The target is a RelE/ParE family toxin from an Acidobacteriota type II toxin-antitoxin system. Its binding site spans two helices, the loop between them and a strand near the N-terminus.

Target sequence: MATHLIYEGRLFKIYAWKEKDSCQVLDFLSKLDEESNNDSKRLVYLIQRTASVGIIKNERQSRLLENGIYEFKAPNTSRILYFFDKGSIIICTHGFGGKHGAGKTVKKEIERATEIKDRYLRGKNDVKNKKQK

The starting binder is a nanobody: QVQLVESGGGLVQAGGSLRLSCAASGRTSGIFRMGWFRQAPGKERESVAAILLFAGRTHYADSVKGRFTISRDNSKNTVYLQMNSLKPEDTAVYYCAARDIFLLGPPGEYDYWGQGTQVTVSS

Structure prediction before any mutation:
Amino acid sequence: MATHLIYEGRLFKIYAWKEKDSCQVLDFLSKLDEESNNDSKRLVYLIQRTASVGIIKNERQSRLLENGIYEFKAPNTSRILYFFDKGSIIICTHGFGGKHGAGKTVKKEIERATEIKDRYLRGKNDVKNKKQK
Amino acid sequence: QVQLVESGGGLVQAGGSLRLSCAASGRTSGIFRMGWFRQAPGKERESVAAILLFAGRTHYADSVKGRFTISRDNSKNTVYLQMNSLKPEDTAVYYCAARDIFLLGPPGEYDYWGQGTQVTVSS
């Protein structure tokens, strides 16, 4: 499993996607923190609230985009994309926005999150096949 | 909470080397940056080195660049400070510190601190 547990709340366990020893969500949050951008605190709050209280209904803070990809959105336009998995699990794929957004459209970021979701699901199948042996 | 425990300090001759370790325990899932600080008697505590645990970026004080290397082993929740070419002015108590996304205190500060380990460099 290429994931890092971020927060375990009453309703959900929330993980971040990991590439070897790299975790883009934590790196993104650290960059916001280094810049004294309060979006870091807001995004962490949204993660904690979702894990403890459940799905955020305020669309300014979180909403479904497409391909089962949701967003957490902070006031200074920083976002973290995420999706649900079985077992009350949320996987955060990556963060972008503000000074750290490279593209002009959200569509490319949804495509990236969808690719990560597909890789995550393939990884679960690989673990399942190994257990069957 | 998070506890940080430093080890590896000691007495060494000038020109020698030491490797410090800092093990983090407890709820470490939000720790994203760790660093080393030092404080000599009668002086202010100063930053020595820092590492972003998941990006691998490092920062060093000018006084230690080229001599000290910070590294990490995330599987052990541990960071290291390799100190080479030690000088008497490196004599200090060395402290490990960590920043946690769930606390995010004042900018530029760390949220957890270890008890420190003594490094003494003799002439």

Both chains are numbered sequentially, without an antibody numbering scheme. All structures, and all verdicts on whether binding rises, falls or holds, come from computation rather than measurement. Each mutant is built from and compared with the parent, the best design so far. Mutations are always in the binder.

If we introduce S29K, should we expect the binder to improve? No, expect a decline. In CDR1, S29 lies against the target's strand, hydrogen bonding to H4 and the backbone of I6 while packing against I6. Lysine retains only the bond from its own backbone to H4. Losing the hold on I6 probably explains the drop.

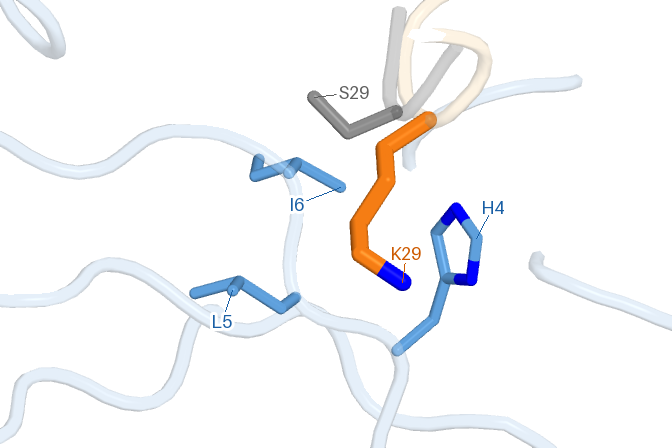
S29K beside target H4, L5 and I6, with the old side chain gray, the new one orange and target residues blue. The close-ups each come from a single predicted structure, whose polar contacts are dashed; the text goes by what most predictions agree on, which may be fewer bonds.

What does F54W+A55H+F102R do to affinity? It sharply reduces predicted affinity. In CDR2, W54 adds contact with target K18 but lacks the phenylalanine's backbone hydrogen bond to target C23, while H55 gains one to target D27. In CDR3, R102 gives up packing against target I6, V44 and Q48. A charge probably suits that largely hydrophobic patch poorly, though any of the mutations could contribute.

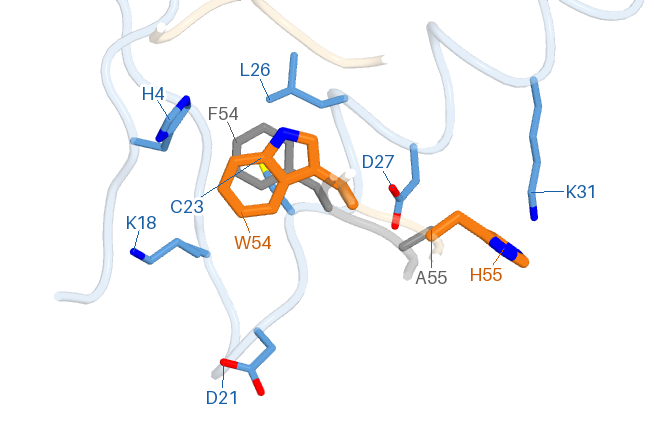
F54W and A55H near target H4, K18, C23, L26 and D27.

Is a colleague right to think that L52R binds more poorly than the parent? No, it is predicted to bind more strongly. This CDR2 leucine only grazes the target's helix. Arginine forms salt bridges with target D27 and E34, and binder R33 gains one to E34 too. Pairing with these acids apparently outweighs the nearby positive charge of target K31. L52R is carried forward.

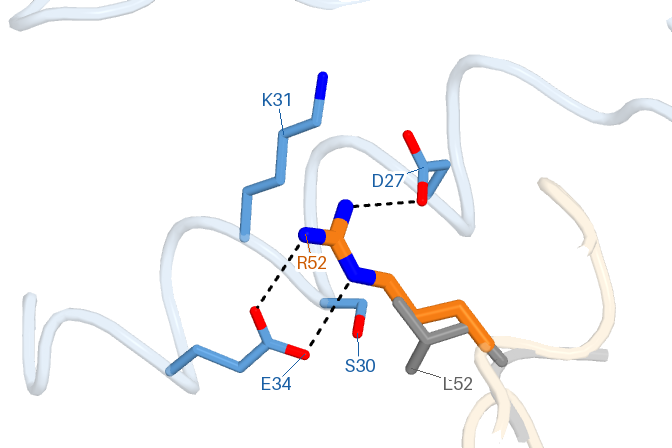
L52R facing target D27, S30, K31 and E34.

Should we expect an improvement from S29M+F32T+P107I? Yes, one is predicted. M29 trades serine's hydrogen bond to target I6 for packing against both L5 and I6. Also in CDR1, T32 touches target L26, where phenylalanine met S30 and D33. In CDR3, proline reached only target S36, whereas I107 also covers D33, N37 and N38. The credit cannot be divided, and all three mutations join the parent.

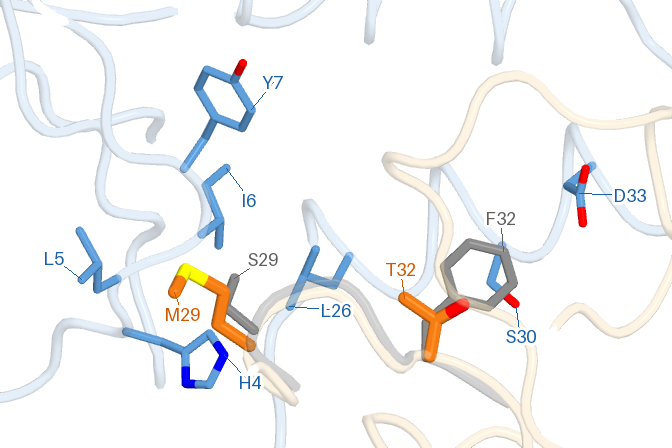
S29M and F32T with target H4, L5, I6, L26, S30 and D33.

How does M29F+T32F+I107P affect affinity? Predicted affinity falls steeply. F29 makes the same contacts as methionine, while the two reversions restore their earlier ones: F32 leaves target L26 for S30 and D33, and P107 retreats to target S36. Binder R52 also loses packing against target D27 and E34. Undoing those earlier mutations may be costly, but a poor fit of the ring at 29 cannot be excluded.

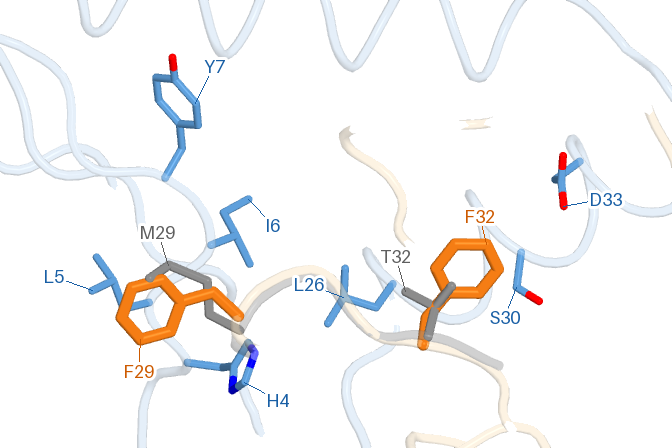
M29F and T32F with target L5, I6, L26, S30 and D33.

Would T32V+R52K+F54V bind more weakly than the parent, as a colleague suspects? Yes, much more weakly in the prediction. V32 keeps target L26 and adds S30. K52 still pairs with target E34 but no longer with D27, suggesting that lysine cannot span both acids as arginine does. V54 touches only target D27, abandoning H4, C23 and L26. The CDR2 losses are the likelier causes.

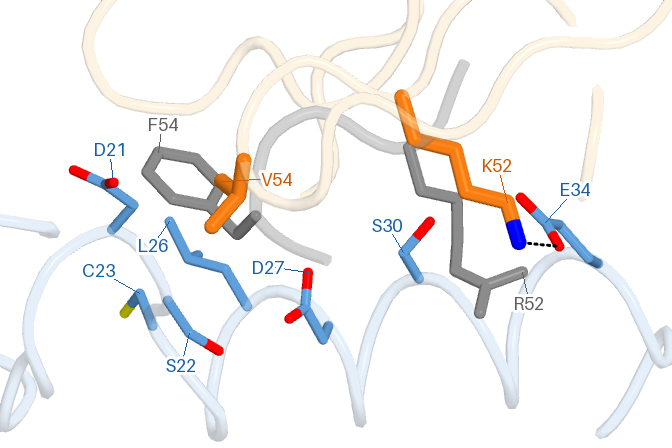
F54V and R52K near target C23, L26, D27, S30 and E34.

If we make R52P+F54I+P106L, is the binder likely to improve? No, expect a large decline. P52 has no charge and loses both salt bridges. I54 sits against target D27 and S30, away from the phenylalanine's patch around C23. Position 106 in CDR3 only brushes target K41 with either side chain, so the damage probably comes from CDR2.

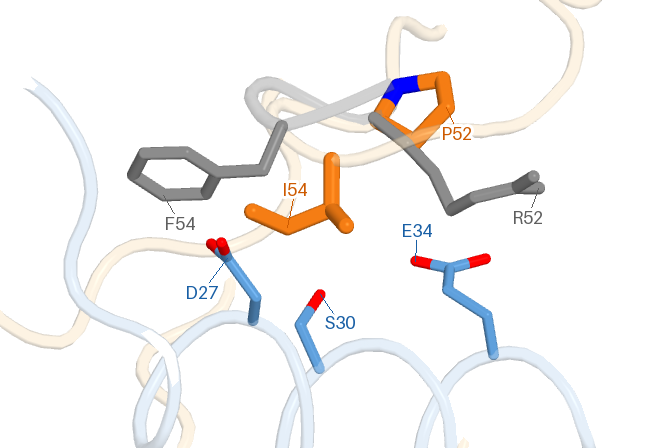
F54I and R52P near target D27, S30 and E34, with the old binder laid onto the new pose.

What happens to affinity with R33K+F102I+G108L? It is computed to drop heavily. In CDR1, R33 bridges target D33 and E34, and lysine keeps neither salt bridge. I102 retains packing on target I6 and a backbone hydrogen bond to Q48 but leaves Y7 and V44. In CDR3, L108 loses glycine's backbone bond to target D33. Each mutation removes something, so none can be singled out.

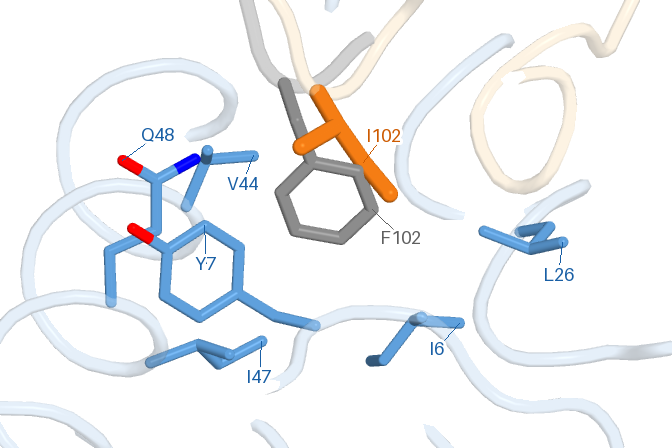
F102I with target I6, Y7, V44 and Q48.

Is it true, as a colleague believes, that I101Y is a poorer binder than the parent? Yes, it is predicted to be far poorer. This CDR3 isoleucine rests on target L29 and D33. Tyrosine keeps both and adds a hydrogen bond to target S30. Elsewhere, binder L104 gains packing, but M29 loses target I6 and G105 loses its bond to target K41. The bulky ring may displace its neighbors, though the contacts alone hardly explain so large a drop.

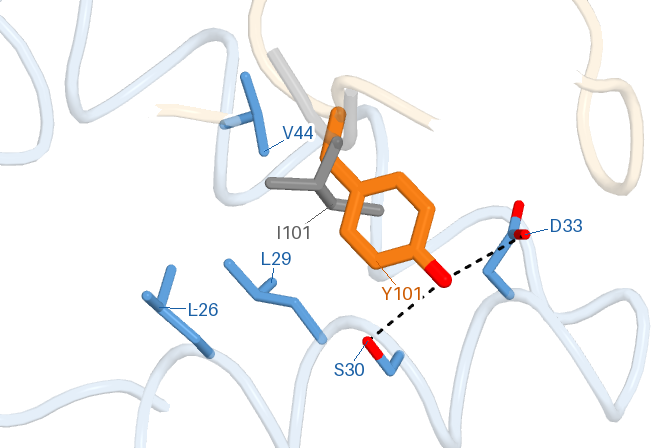
I101Y among target L29, S30 and D33.

Can we expect I107S to improve the binder? No, expect no meaningful change. Serine loses isoleucine's packing on target N37 and N38 but keeps S36 and hydrogen bonds to D33. Binder G108 loses its own bond to D33, while L104 gains packing on target K41 and V44. These exchanges seem to balance on this polar surface. The parent keeps I107.

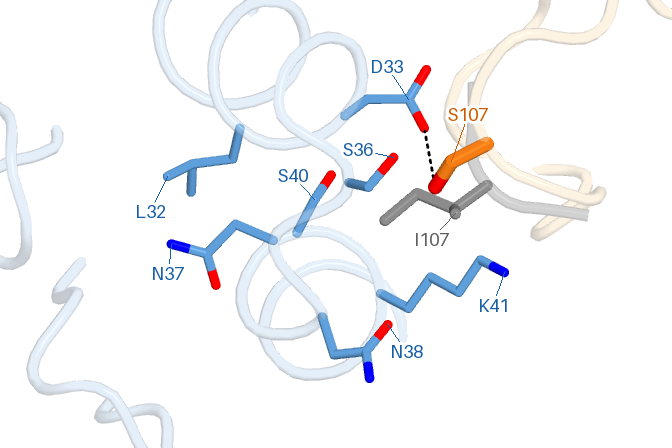
I107S beside target D33, S36, N37 and N38.

What does F54Y do to affinity for the target? It leaves predicted affinity about the same. Tyrosine preserves the packing on target C23 and L26 and the backbone hydrogen bond with C23, and it now hydrogen bonds to target H4 instead of packing there. The shared six-membered ring appears to do the work. F54 stays.

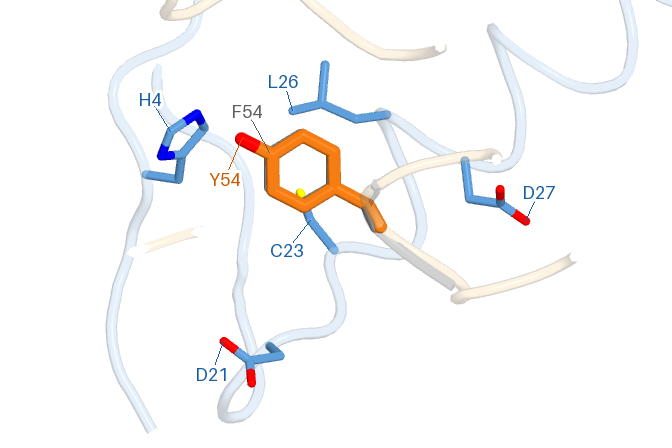
F54Y with target H4, C23 and L26.

A colleague thinks M29H binds less well than the parent; is that so? No, predicted binding is comparable. Like methionine, histidine packs on target L5 and I6 and bonds through its backbone to H4. The strand seems to accept more than one kind of side chain. M29 is retained.

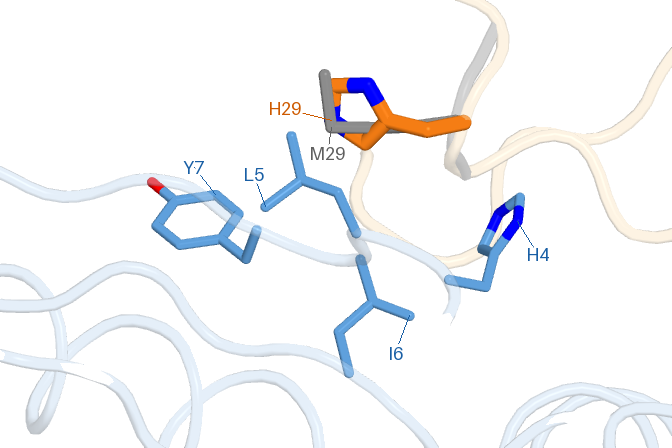
M29H along target H4, L5 and I6.

If we introduce R52Y+F54S+F102V, should the binder get better? No, a steep decline is expected. Y52 replaces two salt bridges with a hydrogen bond to target E34. S54 hydrogen bonds to target C23 and D27 but loses the ring's packing. V102 still touches target Y7 but no longer packs on I6, V44 or Q48. The new polar bonds apparently cannot repay these combined losses.

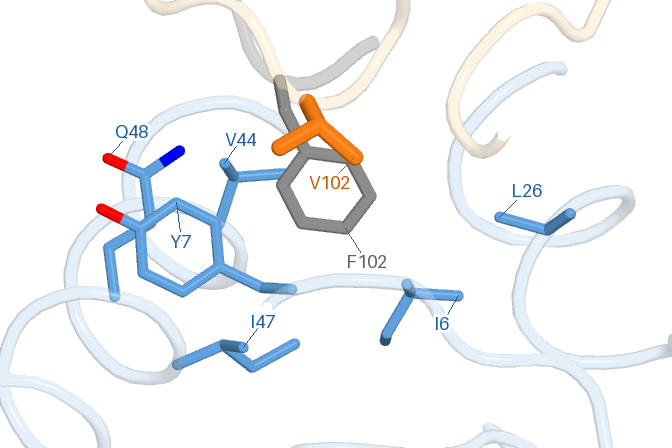
F102V with target I6, Y7, V44 and Q48.

How does affinity respond to F54Y+R99S+G105R? It goes down in the prediction. Y54 behaves as it does alone, where it is neutral, which points to the two CDR3 mutations. S99 loses arginine's salt bridge to target D33. R105 makes a new one to D33 and keeps glycine's backbone bond to target K41, yet this does not seem to be an equal replacement.

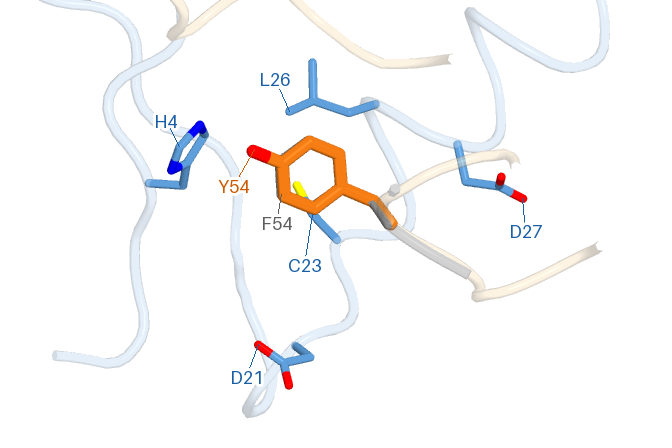
F54Y near target H4, C23, L26 and D27.

Does R52Y+A55N+I107R bind more poorly than the parent, as a colleague supposes? Yes, the prediction agrees. Y52 merely packs on target E34, without either salt bridge. N55 adds a hydrogen bond to target D27, which alanine only touched. R107 hydrogen bonds to target N38 but brings positive charge near K41. Binder R33 also loses its salt bridge to target D33. Weaker charge pairing is a plausible cause.

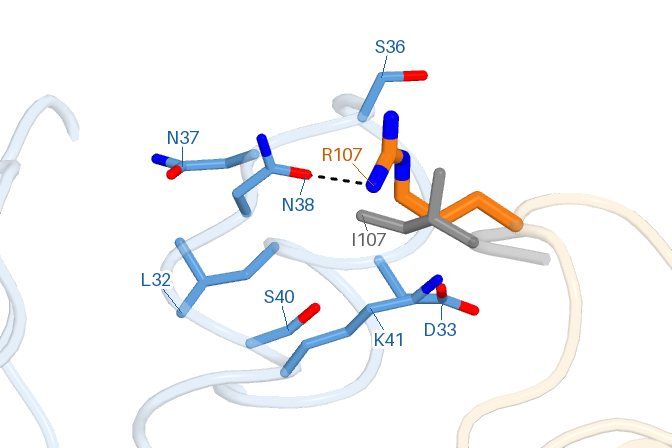
I107R near target D33, S36, N38 and K41.

Should we expect L104F to make a better binder? No, little change is predicted. In the parent, this CDR3 leucine only skims target K41 and Q48, and phenylalanine finds no lasting contact. There is apparently little to lose, and the ring adds nothing. L104 remains.

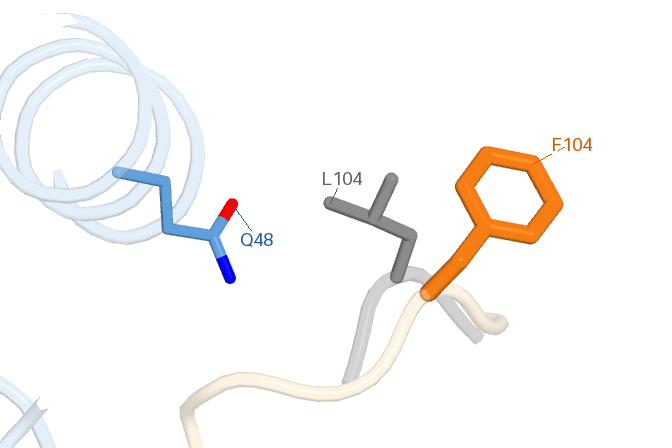
L104F with target Q48.

What effect does G108N have on affinity? Predicted affinity is essentially unchanged. Asparagine keeps glycine's backbone hydrogen bond to target D33, packs on D33 and E34, and bonds to the backbone of E34. The contacts do not explain why these additions bring no gain. G108 is kept.

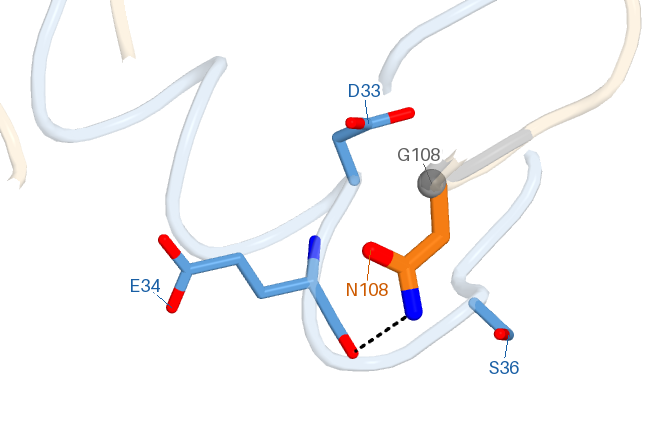
G108N beside target D33, E34 and S36.

The best design overall is S29M+F32T+L52R+P107I. It is predicted to bind far better than the starting nanobody, and its modelled interface is a confident one.

Final sequence: QVQLVESGGGLVQAGGSLRLSCAASGRTMGITRMGWFRQAPGKERESVAAIRLFAGRTHYADSVKGRFTISRDNSKNTVYLQMNSLKPEDTAVYYCAARDIFLLGPIGEYDYWGQGTQVTVSS

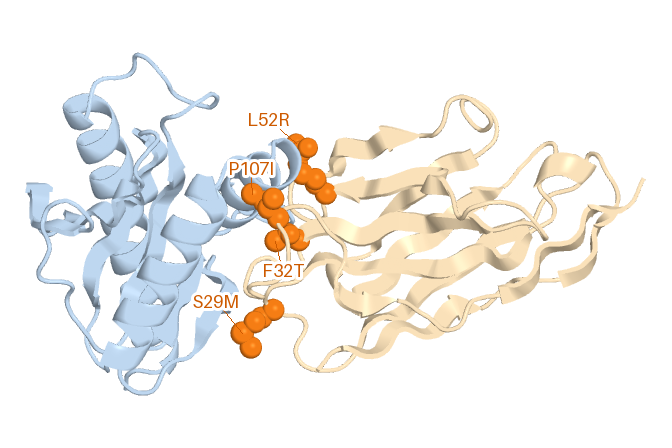
The whole final complex, with the target pale blue, the binder pale orange and side chains that differ from the start as orange spheres.

The predictions favor a binder that meets the target's acidic helix face with arginines: R52 for D27 and E34, R33 for D33 and E34, and R99 for D33. Only the benefit of R52 is shown in isolation, but every mutant replacing one of these fares worse, even with lysine.

They also favor aromatic packing beside those charges, with phenylalanine or tyrosine at binder position 54 against target C23 and L26, and phenylalanine at 102 against target I6, Y7, V44 and Q48. Methionine or histidine at 29 suits the target's strand, and isoleucine at 101 suits target L29. T32 belongs to the best combination, though it is never tested alone. There is some freedom at binder positions 104, 107 and 108, which accept phenylalanine, serine and asparagine respectively.

The predictions argue against lysine at 29 and tyrosine at 101. Less directly, since the mutations come in groups, they discourage tryptophan or small side chains at 54 and charged or smaller ones at 102. Extra contacts alone are no promise of better predicted binding.